# Nanobody substitutions against a Streptomyces leucine-rich repeat protein

The target is a leucine-rich repeat domain-containing protein from Streptomyces.

Target sequence, possibly a single domain: MIDQASVDLGTVVRHQELTRLYVGSCRRVSGLEALRELPHLTYLSLSDCEGPIDLTPLAGLENLTIHTYLNTPVRGAALFPPERLIRHR

Starting nanobody, numbered sequentially along the chain: QVQLQESGGGLVQAGGSLRLSCAASGSISSNYFMGWYRQAPGKQREFVAISSINIIADAGSVKGRFTISRDNAKNTVYLQMNSLEPEDTAVYYCNVDESDLNYWGQGTQVTVSA

The predicted pose of the binder on its target:
Amino acid sequence: MIDQASVDLGTVVRHQELTRLYVGSCRRVSGLEALRELPHLTYLSLSDCEGPIDLTPLAGLENLTIHTYLNTPVRGAALFPPERLIRHR
Amino acid sequence: QVQLQESGGGLVQAGGSLRLSCAASGSISSNYFMGWYRQAPGKQREFVAISSINIIADAGSVKGRFTISRDNAKNTVYLQMNSLEPEDTAVYYCNVDESDLNYWGQGTQVTVSA
């Protein structure tokens, strides 16, 4: 499969009703701040990306639980209590 | 130019399962979303799930009971529907979204009896 080097999360905002979002297999993820426009988003998974992915724009989304994996480094983890940022091996 | 063929709909009892398929044929560029929408009688069409090579997203109304997947070599998307409920009764439409060009299938009926 052809590797997708980057993904812009602004592209999913038109689906205002979405609640779960899985992102993976990419070199660069952009547009995380756009997820603040999704009123029903409760679940975000970030896996198999080169990273690091800066989670800081998401710190205020108190109904969102973020799932990250060892293969996807992140920044800003300290802004999240353990129940809002689940780190998987 | 792009043709979409849905299959897999039908009548099923509550609690049952169905798997929908949608194959795209014709000329599609390299990066696109495929997805599923549904429309019950008298209601507006609603988003169910979308997929690209990097993204899967779904709506809360299906409560994790539906799983979208795709076979990029065949330009085919699937919707695995488990624990079906009568409120899932609708015509399910396949969609391809390629750079704001939207292609729609003719729909496949799913009917869930109590």

All structures and binding outcomes here are computed predictions, not measurements.

## CDR2 and the target's strand

It would seem that A57G, the first trial, leaves predicted affinity higher. The binder's A57, in CDR2, rests against the target's L18 and L21, whereas glycine only grazes these residues and R20. The binder's framework residue Y37 also gains a hydrogen bond to the target's H15. Removing the methyl group may let the neighbouring backbone settle more comfortably against the target. This variant becomes the current lead.

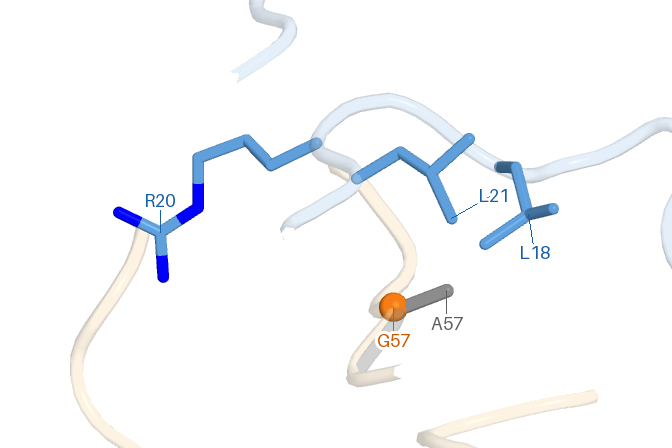
A57G beside the target's L18, R20 and L21, with the old side chain in gray, the new in orange and target residues in blue. These views use one predicted model apiece and draw its polar contacts as dashes; the text goes by what most predictions agree on, which may be fewer bonds.

When D58Y is introduced, the modelled complex is about as tight as before. Both residues form backbone hydrogen bonds with the target's T19 and R20. Tyrosine gives up aspartate's salt bridge to R20 but lies against both R20 and the target's Y22. Elsewhere, the binder loses its Y37 hydrogen bond and a contact between its F33 and the target's V12. Gains and losses apparently cancel, and the current lead stands.

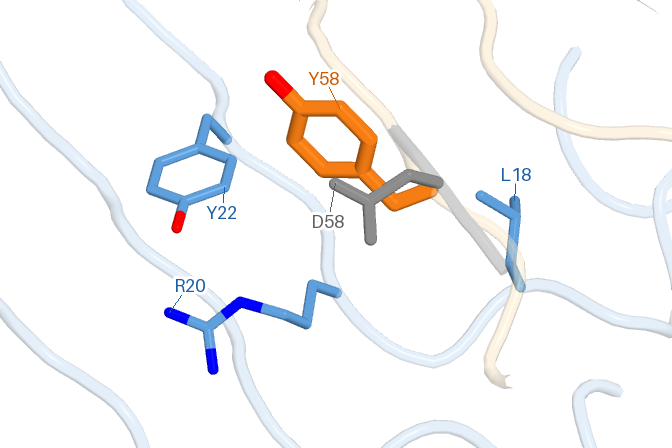
D58Y with the target's L18, R20 and Y22.

Swap in F33Y+G57Y+D58Y and the nanobody ends up a far weaker predicted binder, with no reliable placement on the target. In the current lead, F33 of CDR1 touches the target's T11 and V12. Since D58Y alone is tolerated, suspicion falls on the other substitutions, especially a large ring replacing G57, but this trial cannot separate them.

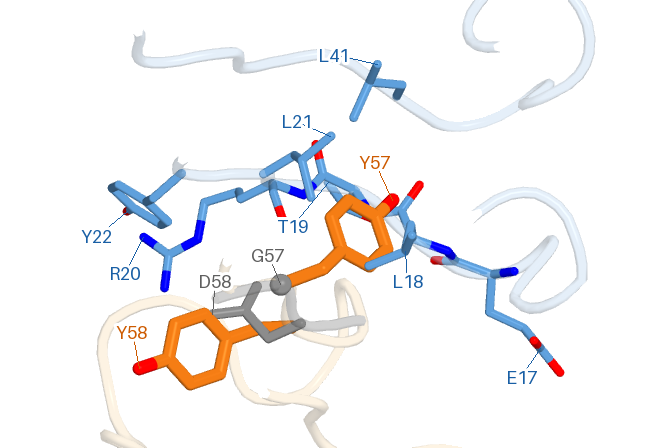
D58Y and G57Y, laid onto the earlier design's pose, with target residues E17 to Y22 and L41.

It would seem that D58G leaves computed affinity far lower. The backbone bonds to the target's T19 and R20 survive, but the salt bridge and side-chain contact with R20 disappear. Backbone pairing alone appears insufficient here, and glycine next to G57 may also make the segment too flexible.

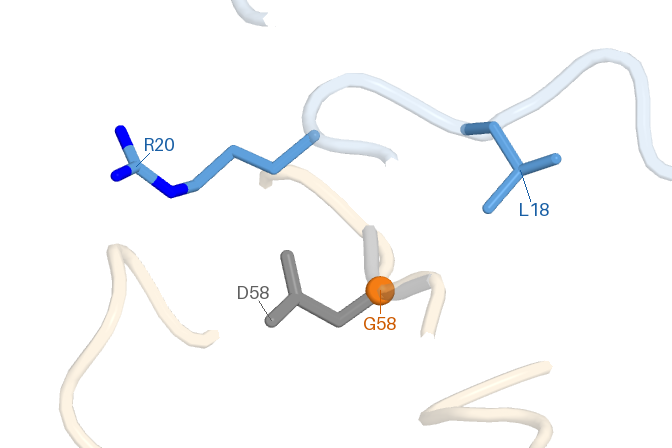
D58G near the target's L18 and R20.

When G57M is introduced, the complex is predicted to be much weaker. Glycine sits just within reach of the target's L18, R20 and L21, and with methionine no credible bound arrangement emerges. These neighbours are largely hydrophobic, but there is probably no room among them for a long side chain.

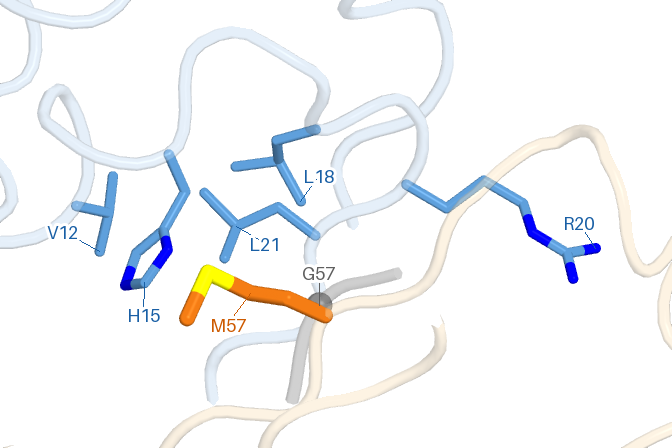
G57M amid the target's V12, H15, L18, R20 and L21.

Swap in I55L and the design is expected to bind more weakly. Isoleucine at this CDR2 position meets the target's V7 and V12. Leucine keeps V12 but trades V7 for L21 and V23. The two side chains are equal in size and similarly hydrophobic, so shape likely matters, including isoleucine's branch close to the backbone.

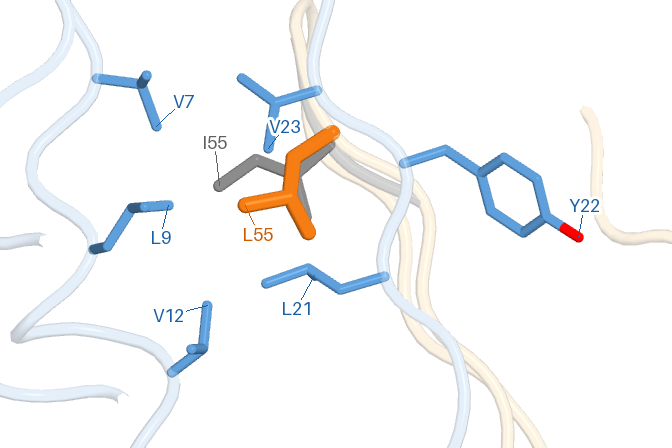
I55L with the target's V7, L9, V12, L21, Y22 and V23.

It would seem that D58L leaves predicted affinity lower. Leucine preserves the backbone bonds to the target's T19 and R20 but loses aspartate's side-chain interactions with R20, which the binder's K63 now touches. Unlike tyrosine, leucine makes no compensating contact with the target's Y22. Position 58 seems to need a side chain that engages R20 or Y22. The current lead still carries only A57G.

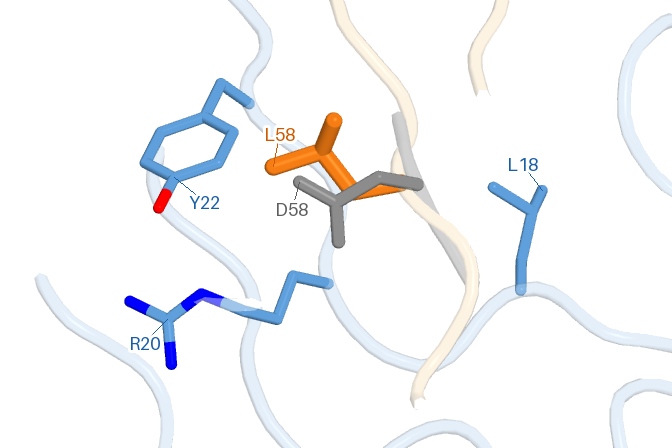
D58L beside the target's L18, R20 and Y22.

## CDR1, CDR2 and the surface around the target's H15

When F33E+N54G+D58Y is introduced, the modelled complex is tighter. E33 exchanges phenylalanine's contacts with the target's T11 and V12 for a salt bridge to R14, and it touches and hydrogen-bonds to H15. A carboxylate suits this basic, polar loop. G54 keeps the backbone pairing with the target's G24 but gives up asparagine's bonds to the backbone of G24 and S25.

Y58 again lies against the target's R20 and Y22, now with a further backbone bond to T19. The binder's I55 also reaches the target's L9, while Y37 loses its bond to H15. E33 is a plausible source of the gain, though the trial does not isolate it. All three substitutions join A57G in the current lead.

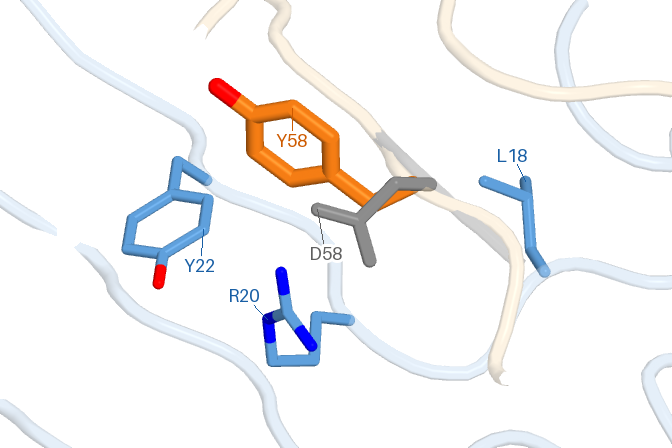
The D58Y substitution of this trial, with the target's L18, R20 and Y22.

Swap in G57Q and the result is a much weaker predicted binder. Glutamine presses against the target's V12 and L18, while the binder's E33 loses its hold on H15. A polar amide is a poor match for those hydrophobic residues, and its bulk probably disturbs the surrounding interface.

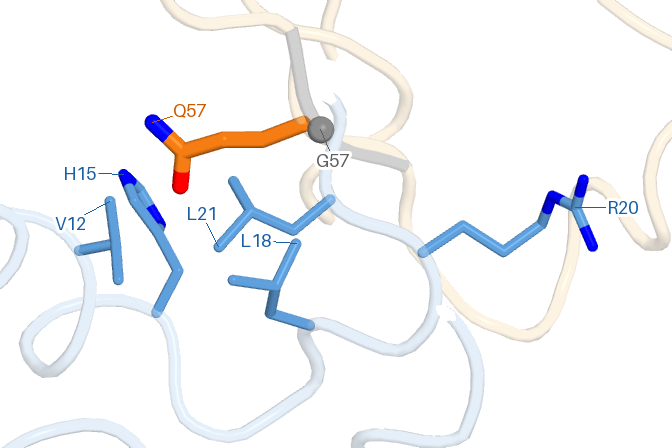
G57Q among the target's V12, H15, L18, R20 and L21.

It would seem that E33D+I53L+G57L leaves computed affinity far lower. The variant has no dependable binding geometry, so its contacts cannot be read. The substitutions shorten the acid serving the target's R14 and H15, reshape the CDR2 residue touching its A5, and add bulk at position 57. That bulk echoes earlier losses, although the effects remain entangled.

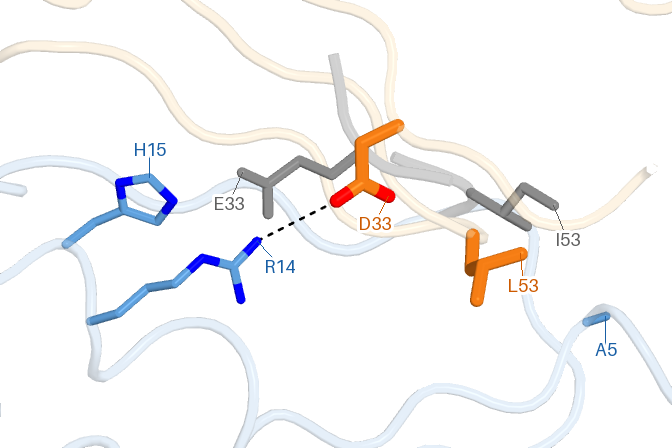
E33D and I53L with the target's A5, R14 and H15.

When N31I+E33Y+I53R is introduced, the complex is expected to be far weaker. The binder's position 31 makes no lasting target contact with either residue, and R53 touches the target's A5 as isoleucine does. Y33 touches and hydrogen-bonds to the target's T11, abandoning R14 and H15, while the binder's Y37 regains its bond to H15. Losing glutamate's interactions is the most visible cost, but the other substitutions may contribute.

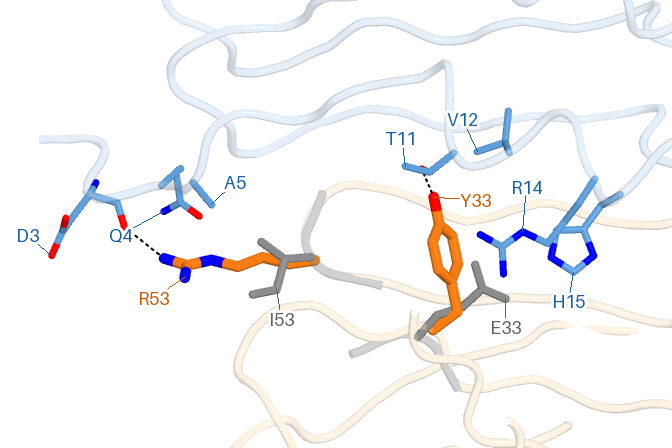
E33Y and I53R with the target's D3, Q4, A5, T11, V12, R14 and H15.

Swap in I50V+I53G+Y58R and predicted binding becomes far weaker, with no convincing docked structure. Valine shortens the CDR2 side chain that meets the target's H15, glycine removes the one that meets A5, and arginine brings positive charge near the target's R20. Lost packing and charge repulsion are both reasonable explanations, and neither is tested alone.

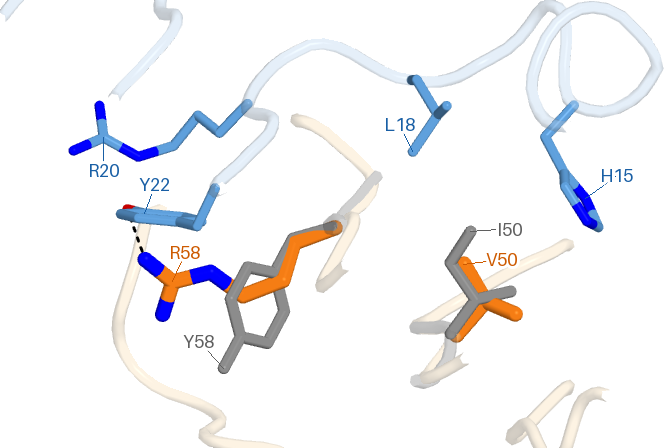
Y58R and I50V with the target's H15, L18, R20 and Y22.

It would seem that G57I leaves modelled affinity much lower. Isoleucine fits against the target's H15, L18 and L21, but the binder's E33 loses its interactions with H15, just as it does with Q57. Polar and hydrophobic replacements both fare badly, which points to size as the problem. Added contacts need not help if they displace others.

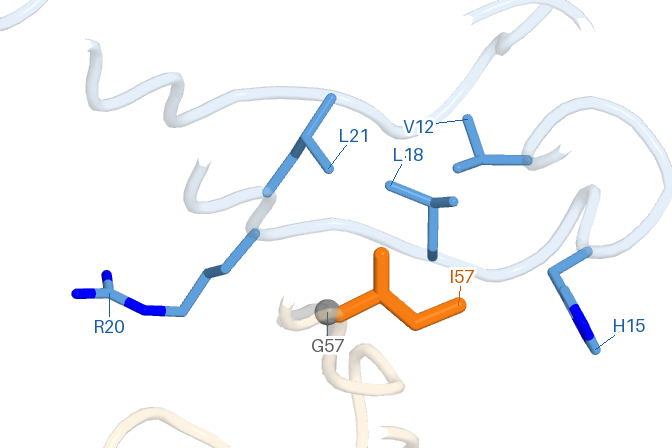
G57I amid the target's V12, H15, L18, R20 and L21.

When I55G is introduced, the predicted complex is far weaker and its arrangement becomes uncertain. In the current lead, I55 nestles against the target's V7, L9 and V12. Glycine leaves nothing to cover this hydrophobic patch, so the substitution probably removes an anchor of the interface.

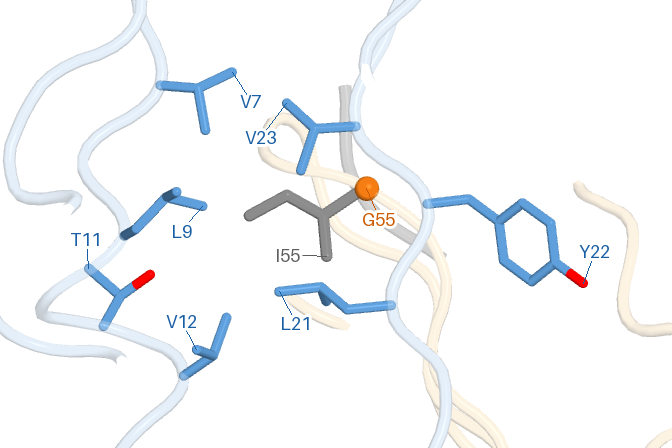
I55G, laid onto the earlier design's pose, with the target's V7, L9, T11, V12, L21, Y22 and V23.

## CDR3 and its neighbours at the interface

Swap in D97Y and the nanobody ends up a stronger predicted binder. D97, in CDR3, touches the target's R14 and forms a salt bridge with it. Tyrosine keeps the contact without the charge pairing. The contacts alone do not explain the gain, though an aromatic ring can lie favorably against arginine, and the binder's E33 already supplies a counter-charge. D97Y enters the current lead.

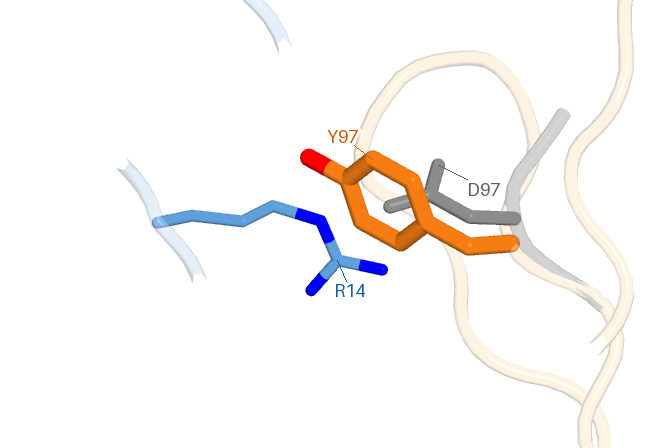
D97Y beside the target's R14.

It would seem that E33D+I56T+Y58E leaves predicted affinity far lower. D33 retains the salt bridge to the target's R14 but no longer reaches H15. T56 keeps its backbone pairing with the target's Y22 but loses isoleucine's side-chain contact there. E58, by contrast, adds a salt bridge to R20 and a hydrogen bond to Y22. The losses may outweigh these additions, although no single substitution can be blamed.

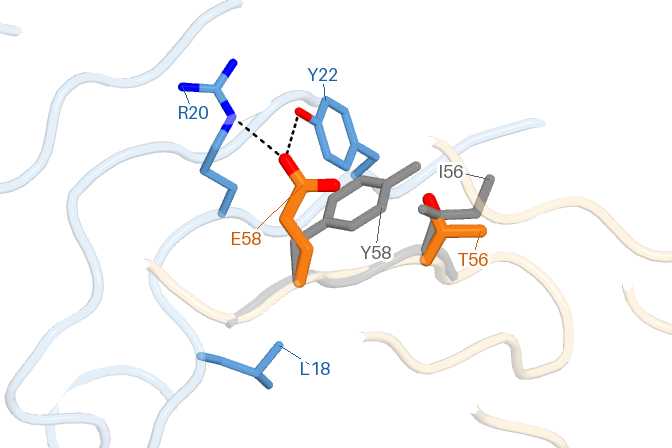
Y58E and I56T with the target's L18, R20 and Y22.

When I55E is introduced, the computed complex is much weaker, with no trustworthy orientation for the binder. Glutamate would put a charge where isoleucine meets the target's V7, L9 and V12. Burying a carboxylate among hydrocarbon side chains is costly, which likely accounts for the loss.

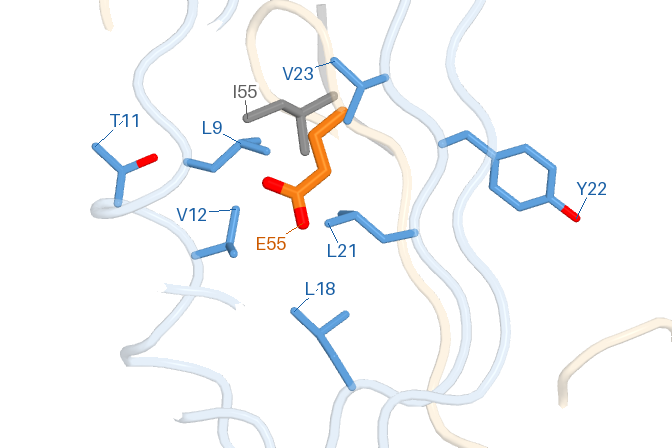
I55E, laid onto the earlier design's pose, with the target's L9, T11, V12, L18, L21, Y22 and V23.

## The whole interface

The best design overall carries F33E+N54G+A57G+D58Y+D97Y. It is predicted to bind far better than the starting nanobody, and its interface is modelled with confidence.

Final sequence: QVQLQESGGGLVQAGGSLRLSCAASGSISSNYEMGWYRQAPGKQREFVAISSIGIIGYAGSVKGRFTISRDNAKNTVYLQMNSLEPEDTAVYYCNVYESDLNYWGQGTQVTVSA

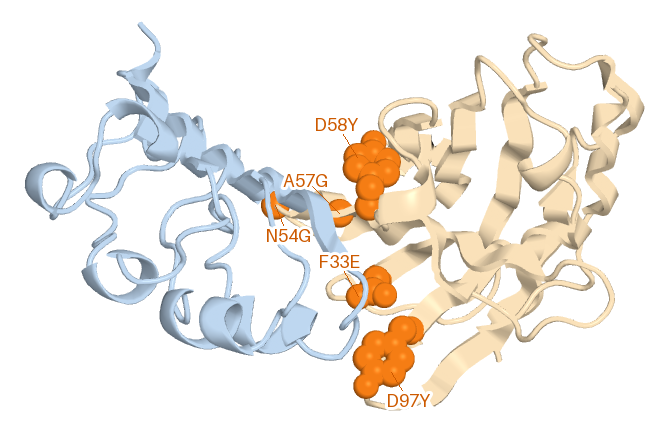
The final complex, with the target in pale blue, the binder in pale orange and side chains that differ from the start as orange spheres.

The predictions favor a binder whose CDR2 backbone pairs with the target's T19, R20, Y22 and G24 through positions 54, 56 and 58, supported by a bond from the framework's G60 to T19. Along this segment, they favor isoleucine at 55 for the target's V7, L9 and V12, and glycine at 57. Position 58 does best with a side chain that engages the target's R20 or Y22, as aspartate and tyrosine do. The binder's I56 also lies against Y22, though it is never varied alone.

At the target's R14 and H15, the favored arrangement has tyrosine at binder position 97 and glutamate at 33, which reaches both residues where aspartate reaches only R14. The evidence for E33, like that for G54, comes only from combined substitutions. The binder's I50 and F47 also contact H15, with F47 extending to the target's E17 and L18.

The predictions argue against bulk at binder position 57, against leucine and especially glycine or glutamate at 55, and against glycine or leucine at 58.